The target is a bacterial HTH merR-type domain-containing protein.

Target sequence: MKRLPLTTADILRKVGIPRHKLYYLEEMGYITPRLKPIGNVELRLFTQEDLQKITLLWKYLKEGFNHELAYEKTMKDLGRGKR

Starting nanobody, numbered sequentially along the chain: DVQLVESGGGSVQAGGSLRLSCAASGRDRSVNTRAWFRQAPGKEREFVVAIRWSRGRTSYADSVKGRFTISVDNAKDTVYLQMNSLKPEDTAVYYCAAGGPFTRRDSFYKYWGLGTQVTVSS

In silico complex, binder last:
């Protein structure tokens, strides 16, 4: 059964990450939401897996790790071999 | 999955120019950064340049700034590396790479081509 996608507003509310920090993660390739055109604008859609990833990235960034190290730690936590 | 194929390598005298191409096929939504790395015999692989596909942001190794230019062709899913003012120390196998994060670290790149040889003679 397919879960409903999350919007940017959902991510901001659930994670507490500032909007500009979230956009920076996307700009620099740490996250890649799906873009859905709606009229003249694009809606960003995030999966539950994206939520998990952003939550961990933000945790490590708040702890003072730079983006690359935060990414390494996040990907390690997400389980290279699924559990 | 994404497959990368480099072309355009060859031999040239110092001061010359070459243009490398890297054609991509396949899909991976998370892959929006392209890069070139190079490896000379007996040396470790080193970063040359990266480009953020949609935004055009670039980062060049100091050793190639002002001489090398990266560009993209969205329609052909192809990345180019224009190499001008070539020096013997530019001699190496050049590898195209693709990944998510915009970074100089080769370990962050998910897909790699087999490489193309560039030889610059005195």
């Amino acid at each position: 059964m397919k879960r409903l996608p999350l919007t940017t507003a959902d991510i901001l509310r659930k994670v507490g990450i500032p909007r500009h920090k979230l956009y920076y993660l996307e700009e620099m390739g740490y996250i890649t939401p799906r873009l859905k055109p709606i009229g003249n604008v694009e809606l960003r859609l995030f999966t539950q897996e994206d939520l998990q990833k952003i939550t961990l990235l933000w945790k490590y960034l708040k702890e003072g790790f730079n983006h690359e190290l935060a990414y390494e730690k996040t990907m390690k936590d997400l389980g290279r071999g699924k559990r | 999955d994404v497959q990368l194929v480099e072309s355009g390598g060859g031999s040239v005298q110092a001061g010359g120019s070459l243009r490398l191409s890297c054609a991509a096929s396949g899909r991976d939504r998370s892959v929006n950064t392209r890069a070139w790395f190079r490896q000379a015999p007996g040396k470790e692989r080193e970063f040359v340049v990266a480009i953020r596909w949609s935004r055009g942001r670039t980062s060049y190794a100091d050793s190639v700034k002002g001489r090398f230019t990266i560009s993209v062709d969205n329609a052909k899913d192809t990345v180019y590396l224009q190499m001008n003012s070539l020096k013997p120390e530019d001699t190496a196998v050049y590898y195209c790479a693709a990944g998510g994060p915009f970074t100089r670290r080769d370990s962050f790149y998910k897909y790699w081509g087999l490489g193309t040889q560039v030889t610059v003679s005195s």

Every structure and binding outcome here is a computed prediction, with no measurement behind it.

## Candidate 1

Problem: The nanobody's Ser30 (CDR1) grazes target Thr32. In CDR3, Gly100 grazes target Met28 and Gly29, while Phe108 rests against Glu68, Tyr71 and Glu72. Ser30Asp, Gly100Ala and Phe108Leu: keep or toss?

Solution: Keep; predicted binding improves, and this becomes the parent. Asp30 forms a salt bridge with target Lys53, Ala100 also brushes Tyr71, and Leu108 retains the old contacts. The new charge pair may help, though the three mutations share the credit.

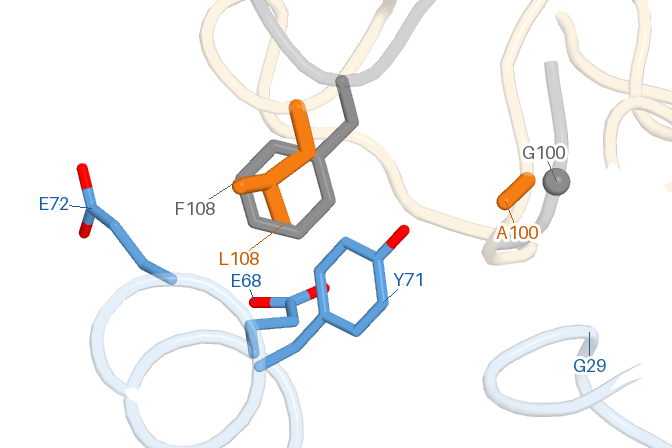
Phe108Leu and Gly100Ala near target Gly29, Glu68, Tyr71 and Glu72, with old side chains gray, new ones orange and target residues blue. Here and below, any dashes link polar atoms that lie close in one sampled model; some don't hold up in repeat predictions, and the text doesn't count them.

## Candidate 2

Problem: In the parent's CDR1, Asp30 pairs with target Lys53 and Asn32 brushes target Thr32. Is predicted binding lower or higher after Asp30Tyr and Asn32Tyr?

Solution: Lower, so the parent stays. Tyr30 only skims target Thr32, and Tyr32 finds no steady partner. Giving up a salt bridge for largely idle rings probably explains it.

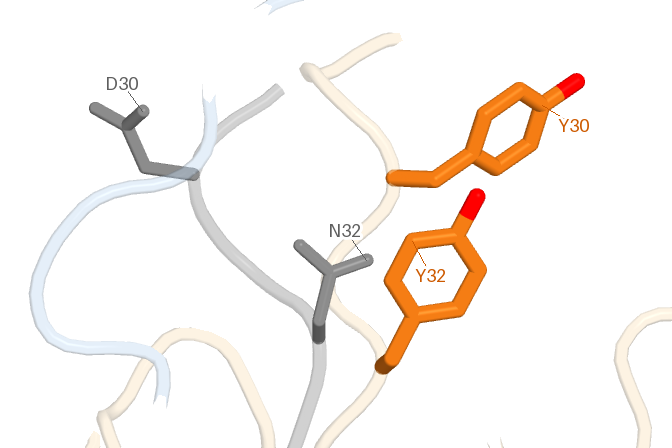
Asp30Tyr and Asn32Tyr, with the parent laid onto the new pose and no target residue close enough to draw.

## Candidate 3

Problem: Nanobody Asn32 makes only light contact with target Thr32. Might Asn32Ser alone be expected to bind more poorly?

Solution: No; binding should be similar, and the parent is unchanged. Ser32 grazes target Gly29 and Thr32, so one small polar residue seems to stand in for another.

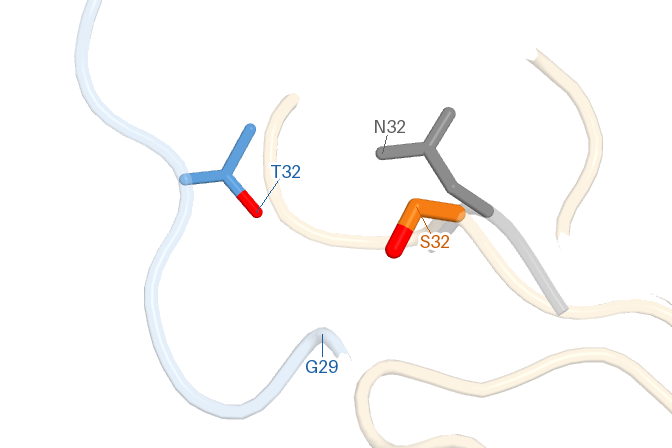
Asn32Ser beside target Gly29 and Thr32.

## Candidate 4

Problem: The parent's Arg29 (CDR1) skims target Thr32, Arg34 and Asp50, and Arg52 (CDR2) hydrogen-bonds to the backbone of target Glu26 and Glu27. Arg29Phe and Arg52Leu: keep or toss?

Solution: Keep; modelled binding improves, giving a new parent. Phe29 lies against target Thr32, Pro33 and Arg34, Leu52 meets Met28, and the nanobody's Asn32 gains a hydrogen bond to target Thr32. Nonpolar packing apparently outweighs the lost backbone bonds and a lost salt bridge between nanobody Arg55 and target Glu26.

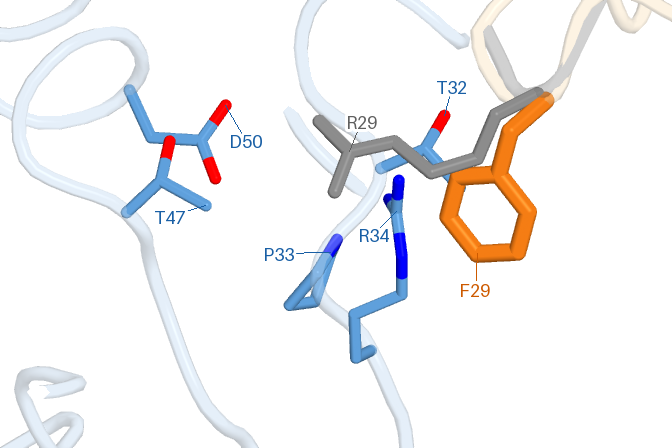
Arg29Phe among target Thr32, Pro33, Arg34 and Asp50.

## Candidate 5

Problem: Gly99, at the start of CDR3, has no steady target contact. Is predicted binding lower or higher after Gly99Thr?

Solution: Higher, and this is now the parent. Thr99 makes no steady contact either, though nanobody Arg55 settles against target Glu27 and leaves the like-charged Arg44. The effect looks indirect, perhaps because threonine stiffens the loop.

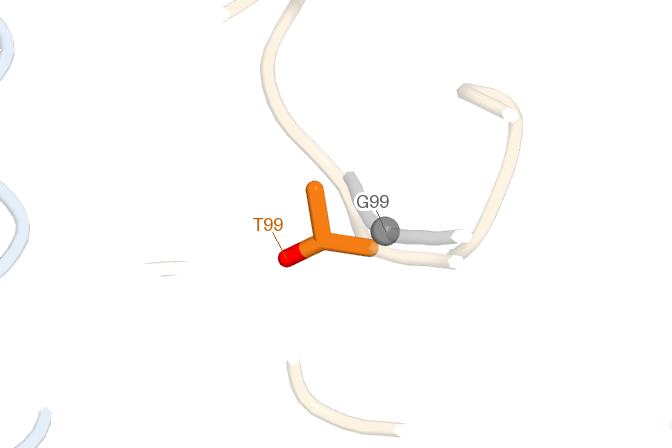
Gly99Thr, with no target residue close enough to draw.

## Candidate 6

Problem: The parent's Leu52 covers target Met28 and Gly29, and Leu108 leans on target Glu68 and Glu72. Might Leu52His with Leu108Asn be expected to bind more poorly?

Solution: Yes, much poorer binding is expected; the parent stands. Asn108 hydrogen-bonds to the backbone of target Glu68 and contacts Tyr71, but His52 merely brushes Gly29. The new polar contact may not repay the packing lost at Met28.

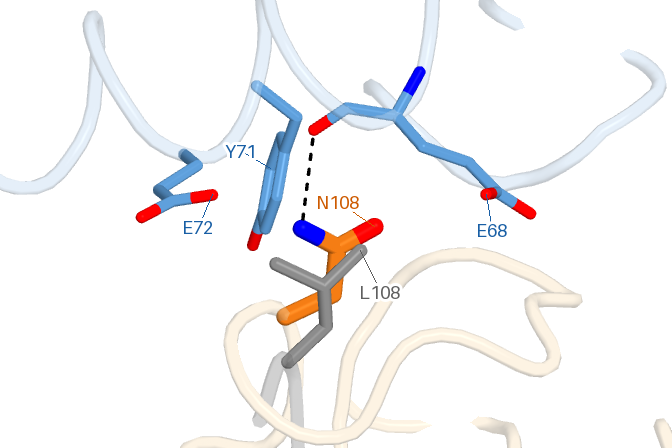
Leu108Asn beside target Glu68, Tyr71 and Glu72.

## Candidate 7

Problem: Nanobody Phe29 lies across target Thr32, Pro33 and Arg34, while Leu52 covers Met28 and Gly29. Phe29Ser and Leu52Arg: keep or toss?

Solution: Toss; predicted binding worsens sharply. Arg52 regains its bonds to the backbone of target Glu26 and Glu27, but Ser29 only grazes Thr32. Nanobody Arg57 also slips off target Met28. Losing packing at both sites is the likely cost.

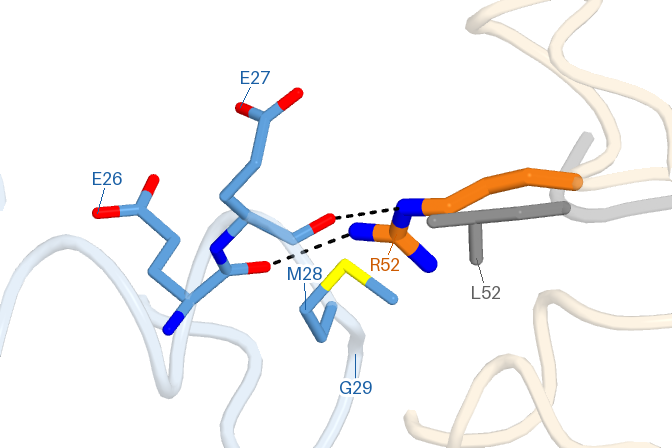
Leu52Arg near target Glu26, Glu27, Met28 and Gly29.

## Candidate 8

Problem: Besides the packing by Phe29 and Leu52, the parent has Asn32 hydrogen-bonded to target Thr32. Is predicted binding lower or higher after Phe29Ser, Asn32Thr and Leu52Arg?

Solution: Lower, so the parent stays. Ser29 and the nanobody's new Thr32 make only glancing contacts. Arg52 bonds to the same backbone as before but also reaches target Met28, which may be why this drop is smaller than the last.

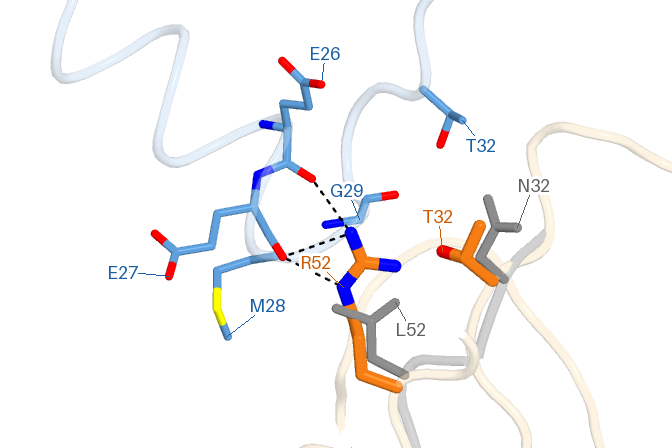
Leu52Arg and Asn32Thr near target Glu26, Glu27, Met28, Gly29 and Thr32.

## Candidate 9

Problem: Nanobody Leu52 covers target Met28 and Gly29. In CDR3, Pro101 nestles against target Tyr30 and Tyr71, and Arg105 lies along Glu68. Might Leu52Ile, Pro101Thr and Arg105Tyr be expected to weaken binding?

Solution: Yes, greatly, and they are dropped. The complex cannot be modelled reliably, so no new contacts can be read. Proline's rigid fit against the tyrosines may matter, but no mutation can be singled out.

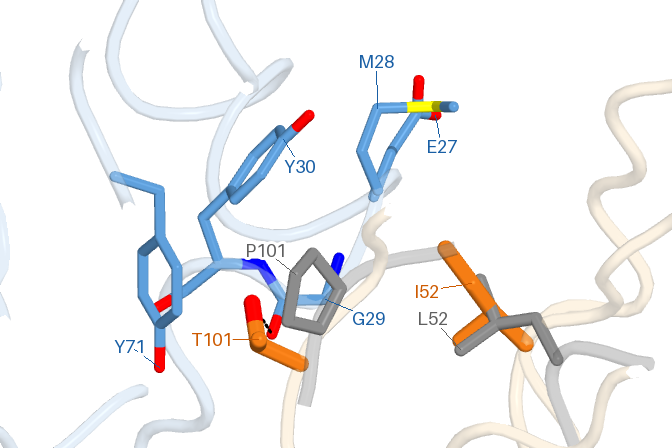
Pro101Thr and Leu52Ile near target Glu27, Met28, Gly29, Tyr30 and Tyr71.

## Candidate 10

Problem: In CDR3, Phe102 rests on target Met28 and shares a backbone hydrogen bond with it. Thr103 hydrogen-bonds to target Glu68, which Arg105 also touches. Phe102Gln, Thr103Ala and Arg105Lys: keep or toss?

Solution: Toss; computed binding is far worse. Gln102 keeps the backbone bond without the packing, and Ala103 touches target Glu68 without bonding. These losses seem to outweigh a new salt bridge from Lys105 to target Glu72.

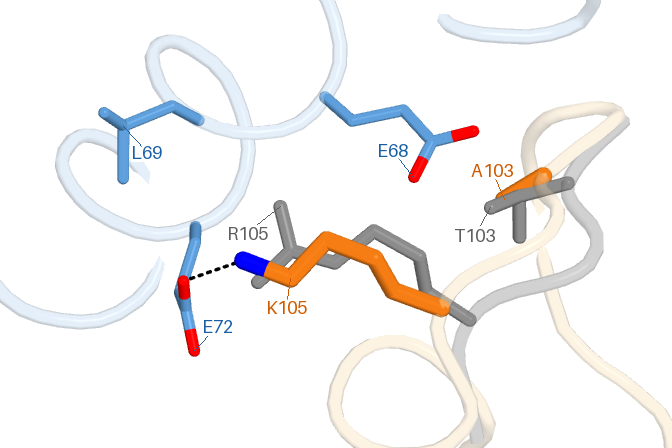
Arg105Lys and Thr103Ala beside target Glu68, Leu69 and Glu72.

## Candidate 11

Problem: The parent's Phe29 spans target Thr32 to Arg34, Arg57 (CDR2) pairs with Glu27 and touches Met28, and Leu108 leans on Glu68 and Glu72. Is predicted binding lower or higher after Phe29Leu, Arg57Thr and Leu108Lys?

Solution: Much lower; the parent remains. The nanobody shifts, leaving Leu29 without a steady contact and pulling Thr103 and Arg105 from their hold on target Glu68. Thr57 bonds to the backbone of target Glu27 and Lys108 pairs with Glu72, apparently too little compensation.

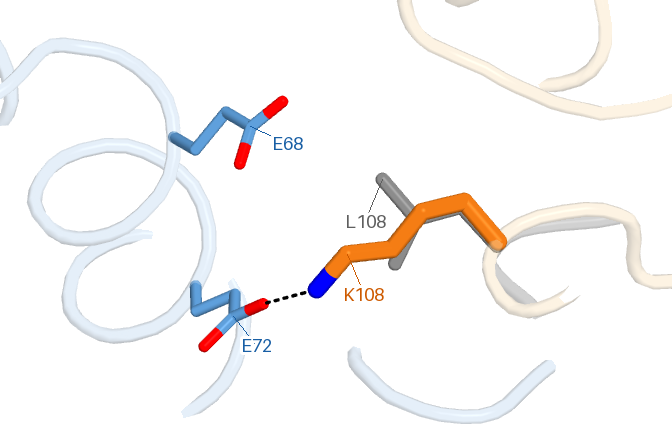
Leu108Lys near target Glu68 and Glu72, with the parent laid onto the new pose.

## Candidate 12

Problem: Nanobody Asp30 pairs with target Lys53 but sits near the like-charged Asp50, and Arg105 lies along target Glu68. Might Asp30Leu with Arg105Ile be expected to bind more poorly?

Solution: Yes, far more poorly, so both are discarded. Leu30 only skims target Thr32 and Lys53, while Ile105 still meets Glu68. The broken salt bridge is a plausible cause, as is removing a positive charge beside an acidic helix.

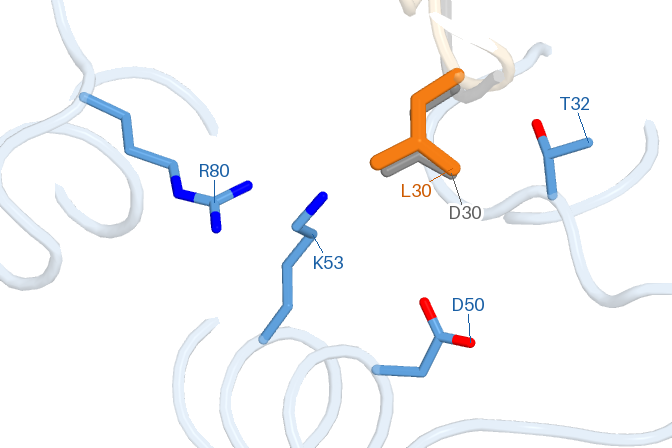
Asp30Leu near target Thr32, Asp50, Lys53 and Arg80.

## Candidate 13

Problem: The parent's Arg57 engages target Glu27 and Met28, and Pro101 sits against Tyr30 and Tyr71. Arg57Ala and Pro101Met: keep or toss?

Solution: Toss; predicted binding is far worse, and no dependable pose emerges. Alanine cannot form the salt bridge and methionine lacks proline's rigidity, so either could be responsible.

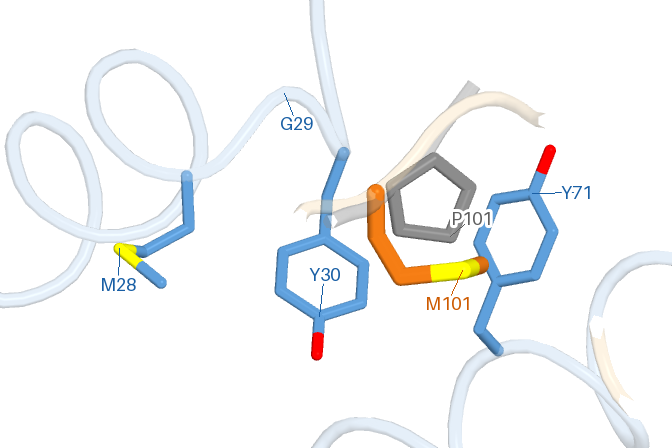
Pro101Met near target Met28, Gly29, Tyr30 and Tyr71.

## Candidate 14

Problem: Nanobody Phe29 spans target Thr32 to Arg34, Leu52 covers Met28 and Gly29, and Leu108 meets Glu68 and Glu72. Is predicted binding lower or higher after Phe29Val, Leu52Phe and Leu108Phe?

Solution: Far lower; the parent is retained. Phe52 spreads over target Glu27 to Gly29 and Phe108 meets Glu68 and Tyr71, but Val29 only grazes Thr32, and nanobody Arg57 loses target Met28. Valine may be too short to replace the ring.

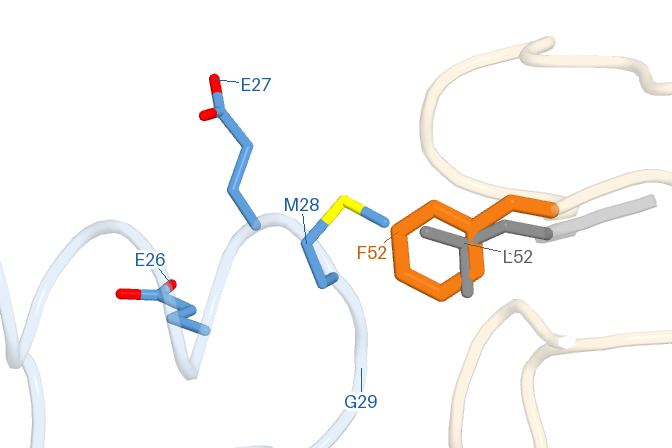
Leu52Phe beside target Glu26, Glu27, Met28 and Gly29.

## Candidate 15

Problem: The parent's Phe29 spans target Thr32 to Arg34, Leu52 covers Met28 and Gly29, and Arg55 (CDR2) rests on Glu27. Might Phe29Tyr, Leu52Tyr and Arg55Glu be expected to weaken binding?

Solution: Yes, poorer binding is expected, and the parent stays. Tyr29 keeps much of the packing and bonds to the backbone of target Pro33. Tyr52 bonds to the backbone of target Glu26 but leaves Met28, and Glu55 has no steady partner. Uncovering Met28 or placing an acid near the target's glutamates could explain the drop.

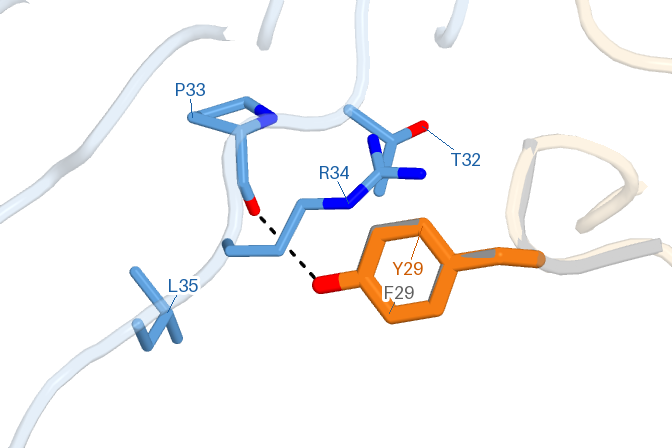
Phe29Tyr near target Thr32, Pro33, Arg34 and Leu35.

## Candidate 16

Problem: Nanobody Arg57 engages target Glu27 and Met28, while Ala100 brushes Met28, Gly29 and Tyr71. Arg57Leu and Ala100Met: keep or toss?

Solution: Toss; modelled binding falls steeply. Leu57 holds on to target Met28 but cannot pair with Glu27, and Met100 reaches Lys53 and Tyr71. The missing salt bridge or crowding by methionine may be to blame.

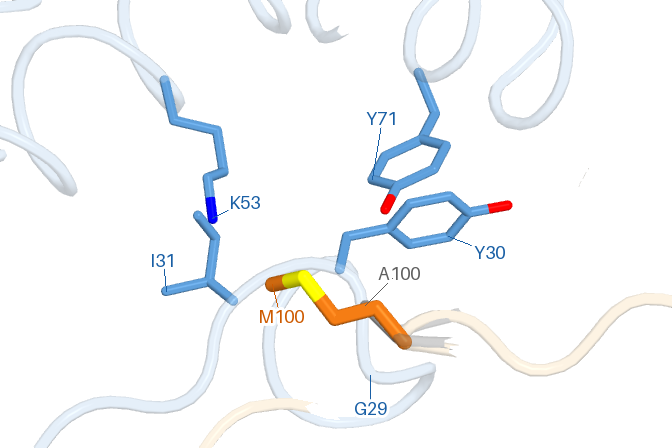
Ala100Met among target Gly29, Tyr30, Ile31, Lys53 and Tyr71.

## Candidate 17

Problem: The parent's Phe102 holds target Met28 through both its ring and a backbone hydrogen bond. Is predicted binding lower or higher after Phe102Pro?

Solution: Much lower, so it is not kept. Pro102 only grazes target Met28, and the salt bridge from nanobody Asp30 to target Lys53 also breaks. Proline has neither an aromatic ring nor a backbone NH, which probably explains the loss.

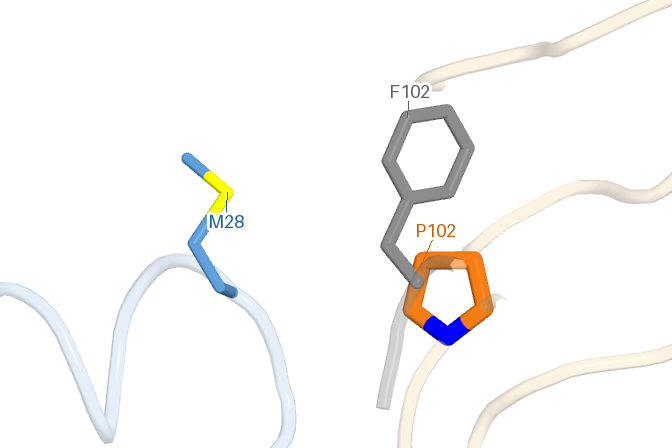
Phe102Pro beside target Met28.

## What this target wants

The best design is candidate 5, carrying Arg29Phe, Ser30Asp, Arg52Leu, Gly99Thr, Gly100Ala and Phe108Leu. It is predicted to bind far better than the starting nanobody, with a confidently modelled interface.

Final sequence: DVQLVESGGGSVQAGGSLRLSCAASGRDFDVNTRAWFRQAPGKEREFVVAILWSRGRTSYADSVKGRFTISVDNAKDTVYLQMNSLKPEDTAVYYCAATAPFTRRDSLYKYWGLGTQVTVSS

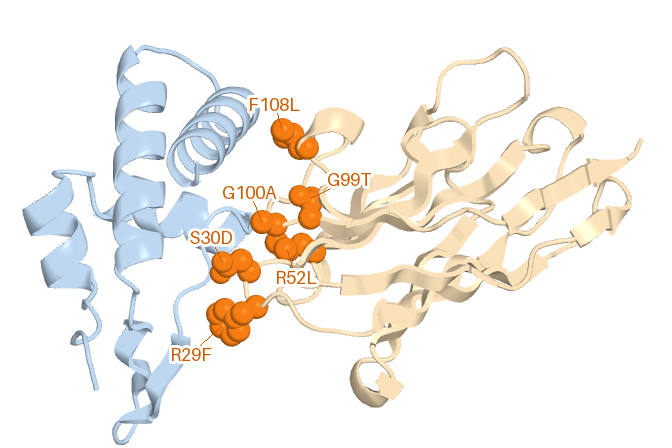
The final complex, with the target pale blue, the nanobody pale orange and side chains that differ from the start as orange spheres.

The predictions favor nonpolar packing at the core: nanobody Leu52 and Phe102 on target Met28, Pro101 against target Tyr30 and Tyr71, and an aromatic ring at position 29 across target Thr32 to Arg34. Around that core, they favor matching charges, with nanobody Asp30 facing target Lys53 and Arg57 facing target Glu27. The nanobody's Thr103, Arg105 and Leu108 hold the target helix at Glu68. A small polar residue suits nanobody position 32, and threonine beats glycine at 99 without a steady contact of its own.

The predictions disfavor shrinking Phe29, replacing Pro101 or Phe102, breaking either salt bridge, and trading packing on target Met28 for polar contacts elsewhere. Most of these changes came in combinations, so only the penalty for Phe102Pro is isolated.